# An antibody on the cysteine loop of an AF1514 family protein

The most distinctive residue of this site is an arginine, carried on a loop crowded with cysteines. It offers a long, positively charged side chain to an antibody, with a glutamate close by and a run of glycines just beyond. The target is a bacterial AF1514 family protein, and the binder is an antibody Fv, a paired heavy-chain and light-chain variable domain. Every structure and every change in binding described here came out of a computational model; none was measured in a laboratory.

Target sequence: MQNILVSITGTELDFDSARGMAFSLAEKGNKDTSLVAWHDGIKQKHSPCCVRCELGGRPGWEVYGENHQGRLMIIFNDRQYVFIHT

Starting heavy-chain and light-chain sequences: VH: QVQLVQSGAEVKKPGASVKVSCKASGYTFTDRNMHWVRQAPGQGLEWMGETNPKTGSTTYNEKFKGKATMTRDTSTSTAYMELSSLRSEDTAVYYCTIYTNLDDPKDYWGQGTLVTVSS VL: DIVMTQTPLSLSVTPGQPASISCRSSQSVQDIDGENFLEWYLQKPGQSPKLLIYKASERASGVPDRFSGSGSGTGFTLKISRVEAEDVGVYYCFQGFESPLTFGGGTKLEIK

This is the structural model for those sequences.
């Protein structure tokens, strides 16, 4: 899975803006891209939870993305928001 | 055999705090998140949050953020949940639980800890 | 948050007769691979909850084949083909797809 690191400064980044940017980046390499997993580090929310994954100390949404067609992991502002796309 | 054993029932006054323990055995404690679920008397199940026991990182249901503090001690394979500023509506049975892998899905639940908050 | 709505609130069933419980989620609990993160639990009187069904339709180990689950996306059903006295309790649906994890309100099954 390829990582893309995005640093946004000068304005406050919100989840919906980050999601839109992640989709635009992912779409360049795959027009049929789909969001596999996400993490909102501000609100401490994520999907999918993968409660039955063997985690090895990693977040369930990250383990899920790696094992379910994740191609691109797009990381905003030191994991403030993370999106995993096909 | 996987087992989750919780601390005993507690009776508290409003404004106090309580710390419920959940001692795990029969599996590698750091491999699975510990979940906490509450059930008020005569009511349904409500997920409170989960702790990654390897890192100590916790995801809270927003409803319980600031009310509950979930911790663990890896040296004793024990998870804890502390409730602060207790009110009568915090009277409930509190469960700890884990989920197993998809190959043979099972769930293991503690026996529950009744916390009663009364004046 | 994904709201899980169960119907009916309670059932009174004659032994040997079928029972059906519905669960609807406010958002899809189906992943990119088409897997439904929907589970059914039974809480018998005085006991902790126990898993019955996972992935919407798969029986957990040791669960009798008279229990079956169906549905996809936002609509799910638990069926008991022939209710027995040991089936008494409260049934909960549960989504394990998105935090916060959420349970349905429960369906109490009684013997008539």
């Amino acid at each position: 899975m390829q990582n893309i690191l995005v640093s946004i400064t000068g304005t406050e980044l919100d989840f919906d803006s980050a999601r839109g940017m992640a989709f635009s980046l992912a779409e360049k390499g795959n027009k049929d891209t789909s969001l596999v997993a996400w993490h909102d580090g501000i609100k401490q929310k994520h999907s999918p939870c993968c409660v039955r994954c063997e985690l090895g100390g990693r977040p369930g949404w990250e383990v899920y993305g790696e094992n379910h067609q994740g191609r691109l992991m797009i990381i905003f502002n030191d994991r403030q928001y993370v999106f995993i796309h096909t | 055999q996987v087992q989750l054993v919780q601390s005993g029932a507690e009776v508290k006054k409003p404004g106090a705090s309580v710390k419920v323990s959940c001692k795990a055995s029969g599996y590698t404690f750091t491999d699975r998140n510990m979940h906490w679920v509450r059930q008020a008397p005569g009511q349904g199940l409500e997920w409170m949050g989960e702790t990654n026991p390897k890192t100590g990182s916790t995801t809270y249901n927003e409803k319980f953020k600031g009310k509950a503090t979930m911790t663990r001690d890896t040296s004793t394979s024990t998870a804890y949940m502390e409730l602060s500023s207790l009110r009568s509506e915090d009277t409930a049975v509190y469960y700890c639980t884990i989920y197993t892998n998809l190959d043979d899905p099972k769930d293991y639940w503690g026996q529950g800890t009744l916390v009663t908050v009364s004046s | 948050d994904i709201v899980m709505t169960q119907t009916p609130l309670s059932l009174s069933v004659t032994p040997g007769q079928p029972a059906s419980i519905s669960c609807r989620s406010s958002q899809s609990v189906q992943d990119i691979d088409g897997e439904n993160f929907l589970e059914w639990y039974l809480q018998k009187p005085g006991q902790s909850p126990k898993l019955l069904i996972y992935k919407a339709s798969e029986r957990a180990s040791g669960v009798p084949d008279r229990f079956s689950g169906s549905g996809s996306g936002t609509g799910f059903t638990l069926k008991i083909s022939r209710v027995e006295a040991e089936d008494v309790g409260v049934y909960y649906c549960f989504q394990g797809f998105e935090s916060p994890l959420t349970f349905g309100g429960g369906t109490k099954l009684e013997i008539k």

Numbering runs sequentially along each chain. The arginine is R52, the glutamate is E54, and the glycines are G56 and G57. In the starting design, heavy-chain CDR-H3 surrounded R52, light-chain E39 formed a salt bridge with it, and light-chain CDR-L3 ran along the target strand at H46 and S47. Each design below was compared with the current lead, which at first was this starting antibody.

## R52 and the neighboring strand

The first design carried one swap, heavy-chain Y99R in CDR-H3. Once assessed, it was predicted to underperform the current lead, which stayed in place. Y99 had packed against target V51 and R52; R99 made only slight contact with either. Backbone hydrogen bonds from heavy-chain T100 and K106 to R52 also disappeared, though light-chain E35 gained a salt bridge with it. The likely problem was one positive charge placed beside another.

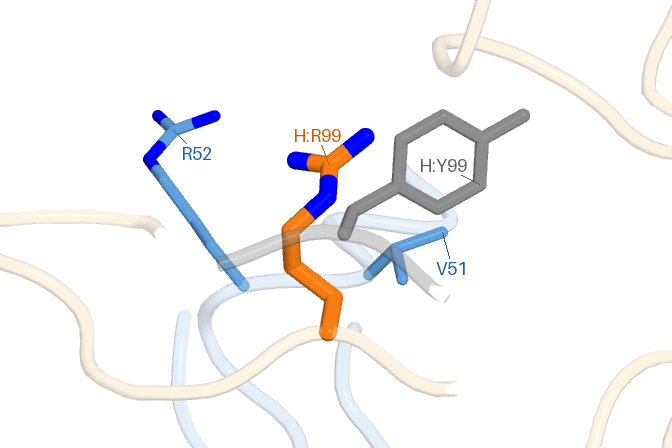
Heavy-chain Y99R near target V51 and R52, with the old side chain in gray, the new one in orange and the target's residues in blue. Throughout, dashed lines are the polar contacts of just the one model drawn; the description keeps to bonds found in a majority of the models.

Next came heavy-chain T58Q in CDR-H2. The computed result was essentially unaltered binding, so the lead did not change. Both T58 and Q58 sat at the margin, just grazing target Q44. A side chain with so little contact probably had little to contribute, even when lengthened.

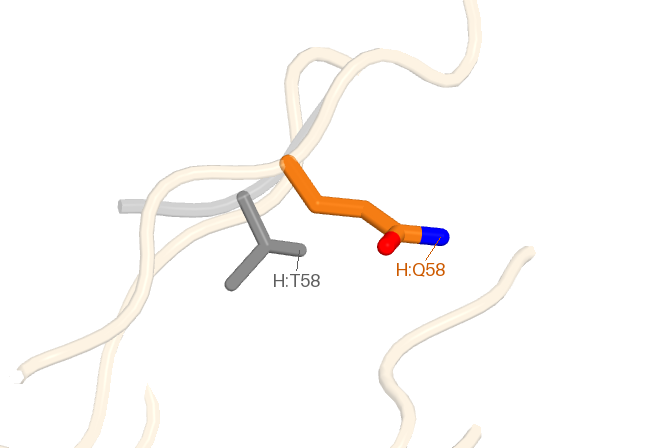
Heavy-chain T58Q, with no target residue close enough to be drawn.

Another design paired heavy-chain N101D with light-chain E98V. Binding after the two swaps was predicted to be about the same, and the lead was kept. Residue 101 touched the target only lightly before and after, ending near R52. Light-chain E98 had packed on target W38 and S47, whereas V98 kept only W38. That lost contact had no visible predicted cost, although the pairing could have hidden opposing effects.

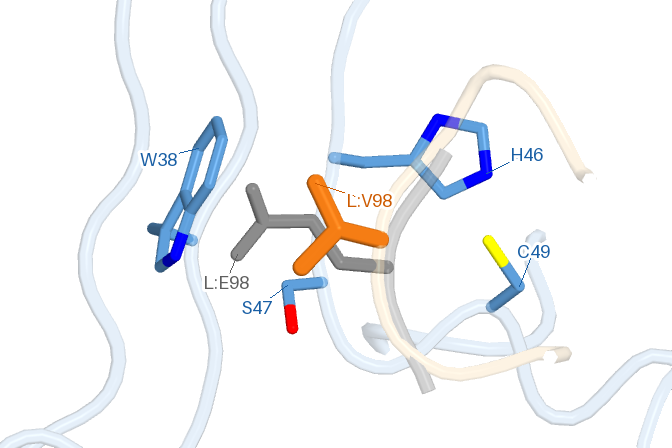
Light-chain E98V near target W38, H46, S47 and C49.

## The light-chain groove and the E54 loop

Light-chain D33F, in CDR-L1, was assessed alone and was predicted to outperform the current lead, so it was carried forward. D33 had held a hydrogen bond to target Q69. F33 gave that up and packed across V36, H68 and Q69 instead. The gain probably came from an aromatic ring covering more of this surface than a small acid could.

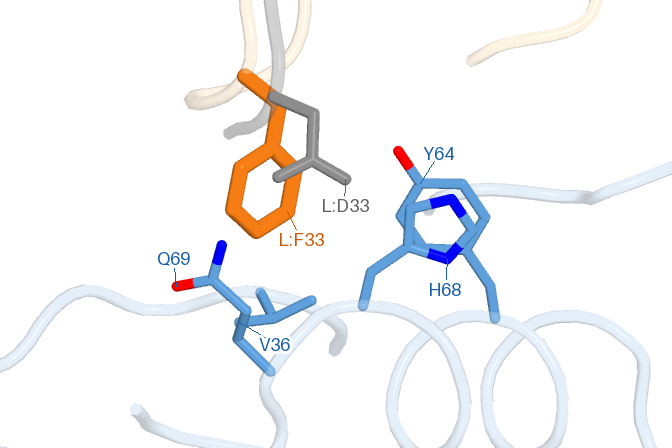
Light-chain D33F near target V36, Y64, H68 and Q69.

On that background, heavy-chain L102E was combined with light-chain L101I. Tighter binding was computed, and the pair became the new lead. L102 had lacked a steady target contact, and E102 made only loose ones, including R52. I101 still packed on C49, as L101 had. Heavy-chain N33 and H35 gained contacts with E54, while light-chain F97 lost some near P48 and C49. An acid near R52 may have helped, but the pair was never separated.

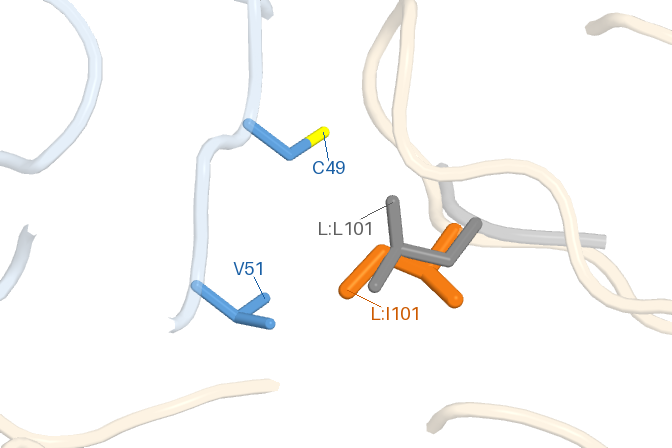
Light-chain L101I near target C49 and V51.

Two heavy-chain swaps followed, N33Y in CDR-H1 and N101D in CDR-H3. Binding after them was predicted to be stronger, and both were kept. N33 had packed on E54 alone; Y33 reached E54, R58 and P59. D101 had no steady target contact. The broader tyrosine surface is the more plausible source of the gain, though the design did not isolate it.

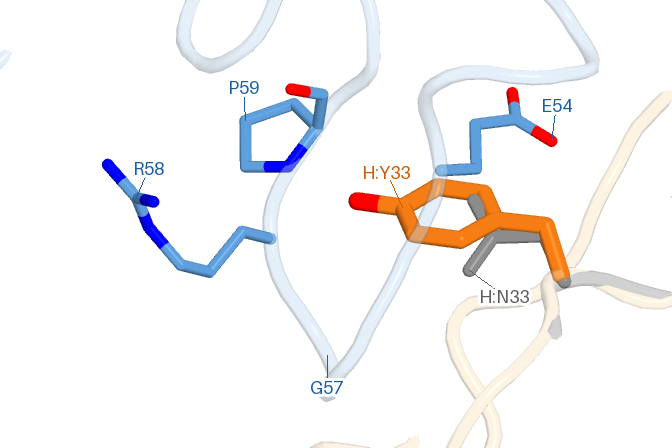
Heavy-chain N33Y near target E54, G57, R58 and P59.

The next design held three heavy-chain swaps: D31S, K54Y and P105A. When assessed, it was predicted to outperform the current lead and replaced it. S31 made a backbone-to-backbone hydrogen bond with L55, where D31 had made one with G56. K54 had packed on G57 and hydrogen-bonded to the backbone of G56; Y54 packed on both glycines. A105 still packed on R52, as P105 had. Around them, Y33 shifted its packing to L55, and heavy-chain R32 gained contacts with R52 and E54. A flat aromatic ring plausibly suited the glycines, but the three swaps shared the credit.

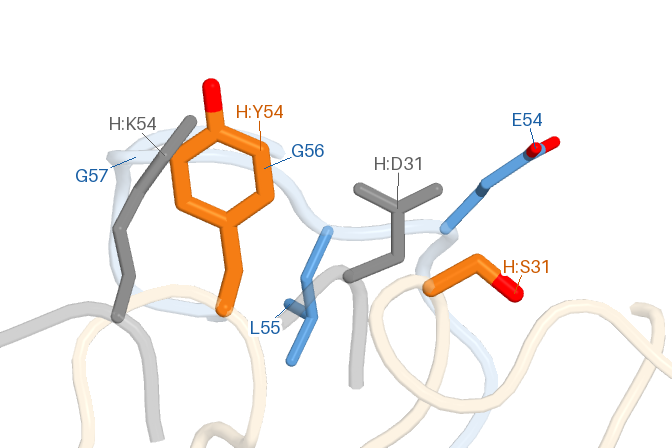
Heavy-chain D31S and K54Y near target E54, L55, G56 and G57.

## CDR-H3 over R52, and the CDR-H2 margin

Heavy-chain Y99G then removed the CDR-H3 tyrosine side chain altogether. Computed binding was much the same, and the lead stood. The packing on V51 and R52 dwindled to slight contact, and light-chain I101 also lost its hold on V51. The ring therefore seemed to matter little to the prediction, which fits the idea that charge was the trouble with Y99R.

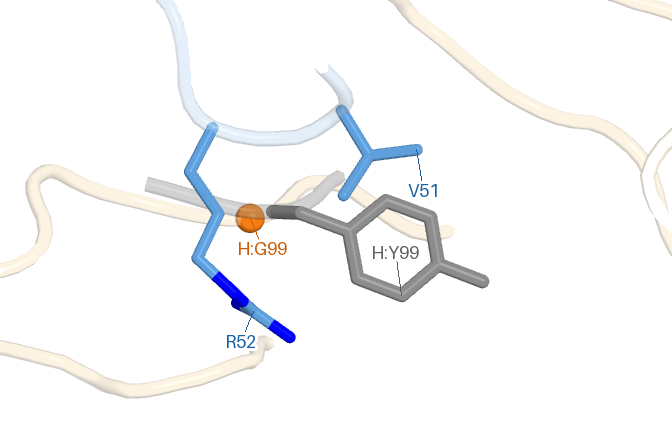
Heavy-chain Y99G near target V51 and R52.

At the neighboring position, heavy-chain T100D was tried. Binding after this swap was predicted to be about the same, so it was not carried forward. The backbone hydrogen bond from residue 100 to R52 was lost, as was the one from K106, and D100 only lightly touched the arginine. A favorable charge near R52 may have offset those losses.

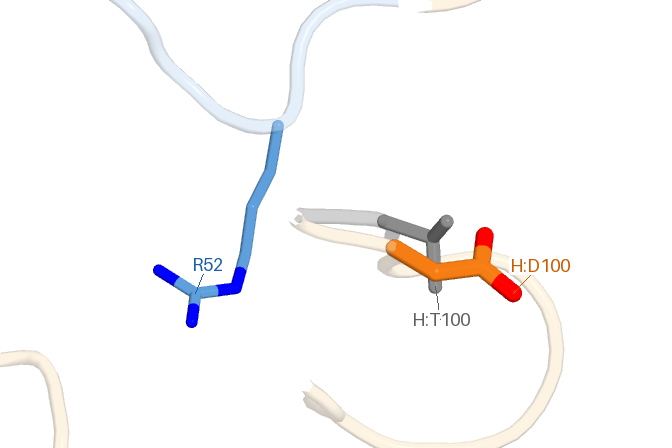
Heavy-chain T100D near target R52.

Heavy-chain T58V revisited the edge of CDR-H2. It was assessed as performing like the current lead, again a prediction, and the lead was retained. Neither T58 nor V58 had a steady target contact, so a change in polarity there probably went unnoticed by the target.

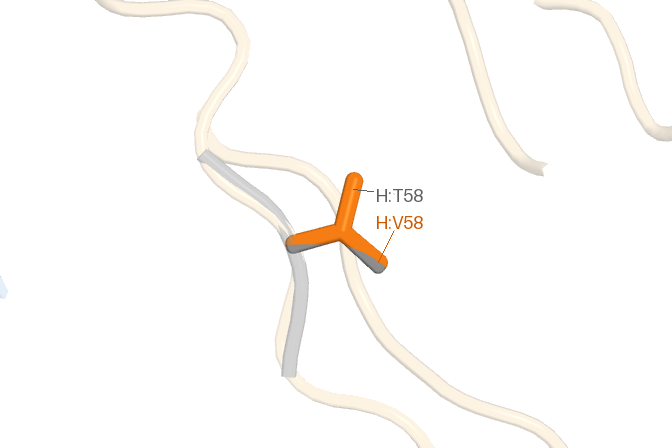
Heavy-chain T58V, with no target residue close enough to be drawn.

## G60, the H46 strand and Y64

One design joined heavy-chain Y33P to light-chain S99D. Much weaker binding was computed, and the lead remained. Y33 had packed on L55 and G60 and hydrogen-bonded to the backbone of G60; P33 kept only L55. S99 had packed on H46 and bonded to its backbone through both side chain and backbone. D99 kept only the backbone-to-backbone bond and packed on K45. Proline has neither tyrosine's ring nor its hydroxyl, a plausible part of the loss, but the two swaps could not be told apart.

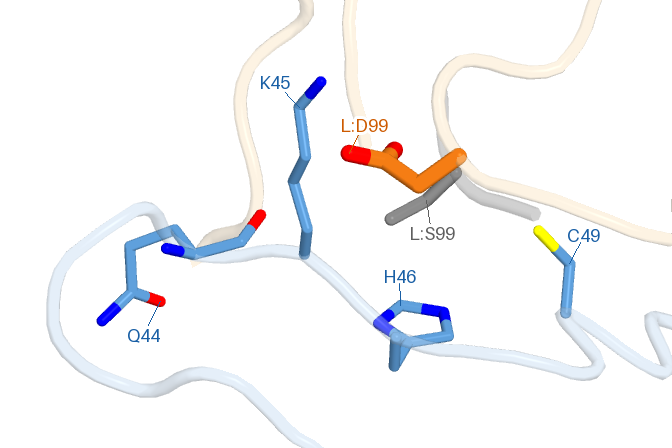
Light-chain S99D near target Q44, K45, H46 and C49.

Three swaps came next: heavy-chain R32K and Y54R, with light-chain P100I. Binding after them was predicted to be weaker, and none was kept. R32 had hydrogen-bonded to the backbone of R52 and packed on E54, while K32 made only loose contacts. R54 replaced packing on G56 and G57 with a hydrogen bond to the backbone of G56. Residue 100 was marginal throughout. Losing the aromatic ring at 54 may have contributed, but the blame stayed shared.

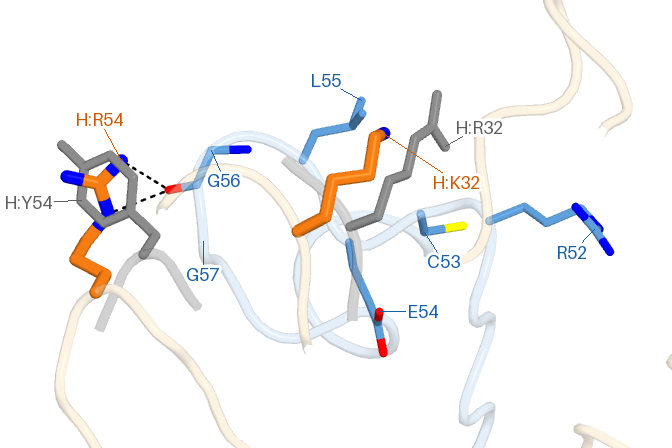
Heavy-chain R32K and Y54R near target R52, C53, E54, L55, G56 and G57.

Light-chain F37P was assessed by itself and was predicted to underperform the current lead. F37 had packed on P48 and Y64; P37 had no steady target contact. New contacts elsewhere, including light-chain F33 on Y64, did not make up the difference. The simplest inference is that the site lost a large aromatic surface that the smaller proline could not replace.

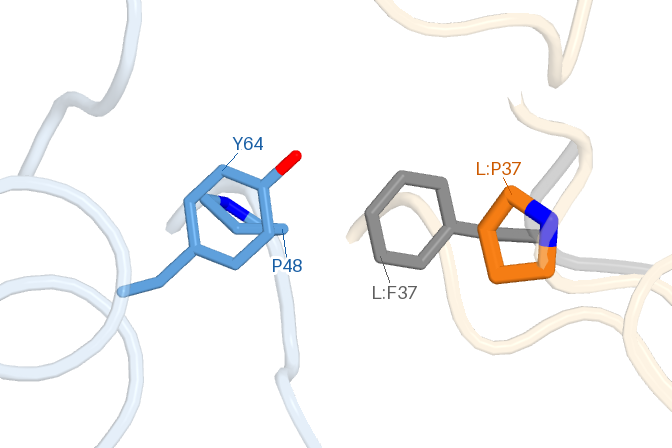
Light-chain F37P near target P48 and Y64.

For light-chain D31N, also in CDR-L1, the computed binding was about unaltered, and the lead was unchanged. D31 and N31 both hydrogen-bonded to Y64. The negative charge was probably unnecessary, since asparagine is polar enough to keep that bond.

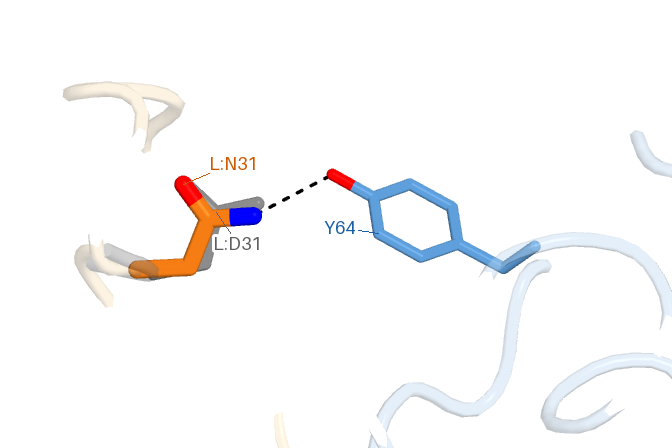
Light-chain D31N near target Y64.

## The cysteine loop and the glycine turn

Heavy-chain Y99I and A105D were then combined in CDR-H3. Binding after the two swaps was predicted to be weaker, and the lead held. I99 still packed on V51 and R52, but D105 lost the contact A105 had made with R52. The backbone hydrogen bonds from T100 and K106 to R52 vanished too, yet T100D had lost both without a predicted penalty. The contacts therefore left the result largely unexplained.

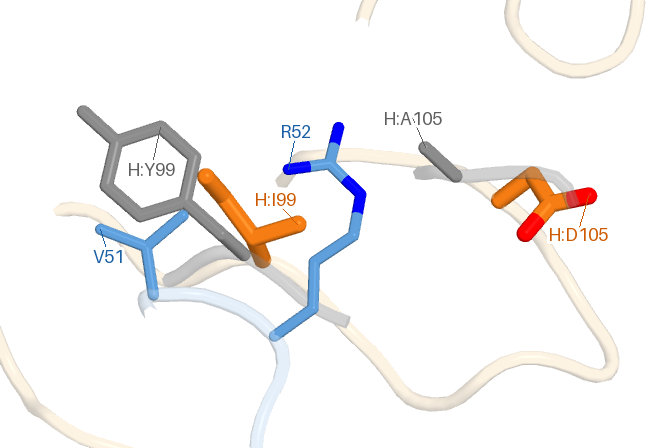
Heavy-chain Y99I and A105D near target V51 and R52.

Heavy-chain N52Y was paired with light-chain G96N. This design was assessed as underperforming the current lead, by prediction, and was set aside. Y52 still packed on L55, added G57, and moved its hydrogen bond from the backbone of G56 to that of G57. N96 kept its backbone bond to C49 and gained packing on V51. Meanwhile, heavy-chain Y33, Y54 and T55 each lost a glycine contact. The bulkier Y52 may have disturbed these neighbors.

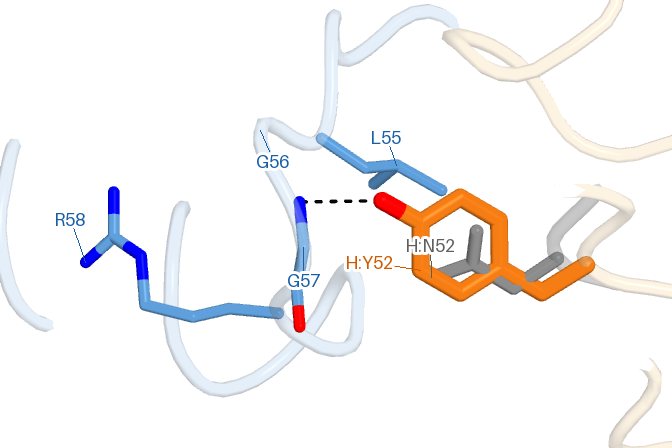
Heavy-chain N52Y near target L55, G56, G57 and R58.

A triple design followed, with heavy-chain Y54T and E102T and light-chain F33R. Its computed binding was far weaker, so the lead stayed. T54 kept G57 but not G56, T102 lost even the loose contacts of E102, and R33 packed only on H68, leaving V36 and Q69. Trading an aromatic ring for a charged chain beside V36 was plausibly unfavorable, but this design could not apportion the damage.

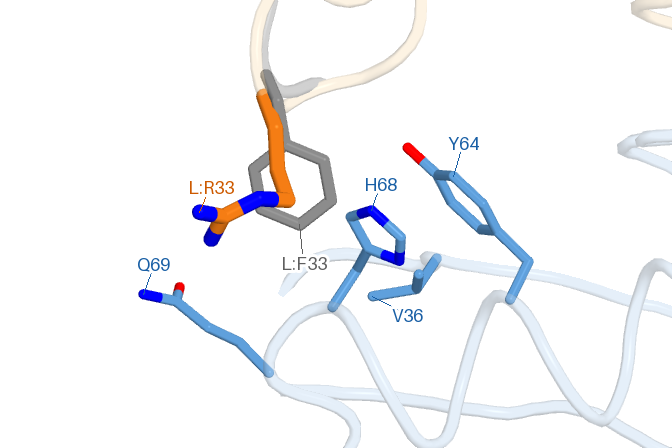
Light-chain F33R near target V36, Y64, H68 and Q69.

Heavy-chain Y54T was finally tested alone. Binding after it was predicted to be weaker, and the lead was kept. T54 again packed on G57 only, and heavy-chain R32 lost its contacts with R52 and E54, despite new ones from Y33 to R58 and P59. Threonine was probably too small to cover both glycines. This swap could thus account for some of the triple design's predicted loss, but how much was unclear.

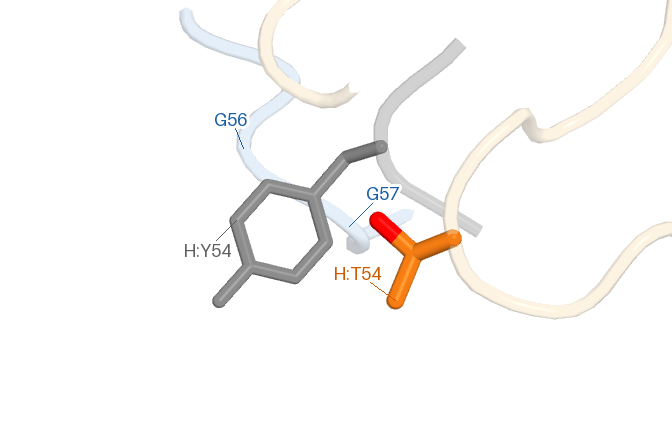
Heavy-chain Y54T near target G56 and G57.

The overall best was the design that introduced D31S, K54Y and P105A on top of the earlier gains. It was predicted to bind far better than the starting antibody, with heavy-chain D31S, N33Y, K54Y, N101D, L102E and P105A, and light-chain D33F and L101I.

Final heavy-chain and light-chain sequences: VH: QVQLVQSGAEVKKPGASVKVSCKASGYTFTSRYMHWVRQAPGQGLEWMGETNPYTGSTTYNEKFKGKATMTRDTSTSTAYMELSSLRSEDTAVYYCTIYTDEDDAKDYWGQGTLVTVSS VL: DIVMTQTPLSLSVTPGQPASISCRSSQSVQDIFGENFLEWYLQKPGQSPKLLIYKASERASGVPDRFSGSGSGTGFTLKISRVEAEDVGVYYCFQGFESPITFGGGTKLEIK

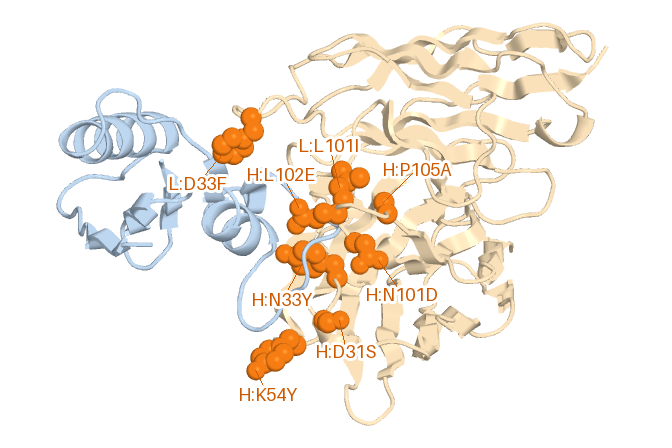
The whole final complex, with the target in pale blue, the binder in pale orange and the side chains that differ from the start as orange spheres.

## What this target wants from a binder

The predictions favored aromatic side chains at a few positions. The clearest were light-chain 33, where phenylalanine covered V36, H68 and Q69; light-chain 37, where phenylalanine packed on P48 and Y64; and heavy-chain 54, where tyrosine lay against G56 and G57. Tyrosine at heavy-chain 33 also looked favorable near L55 and G60, though it was only ever tested alongside other swaps.

Around R52, the predictions advised against adding positive charge at heavy-chain 99, while glycine there was tolerated. The final model kept light-chain E39 in its salt bridge with R52, a sensible contact to preserve although it was never tested. The small, polar S99 of the light chain served the H46 strand well, but the case against aspartate there remained tied to Y33P.

Heavy-chain 58 appeared free to vary, and light-chain 31 accepted either aspartate or asparagine. The main things to avoid were shrinking the aromatic residues at light-chain 37 and heavy-chain 54, and, with less certainty, putting a charge in place of the ring at light-chain 33 or bulk at heavy-chain 52.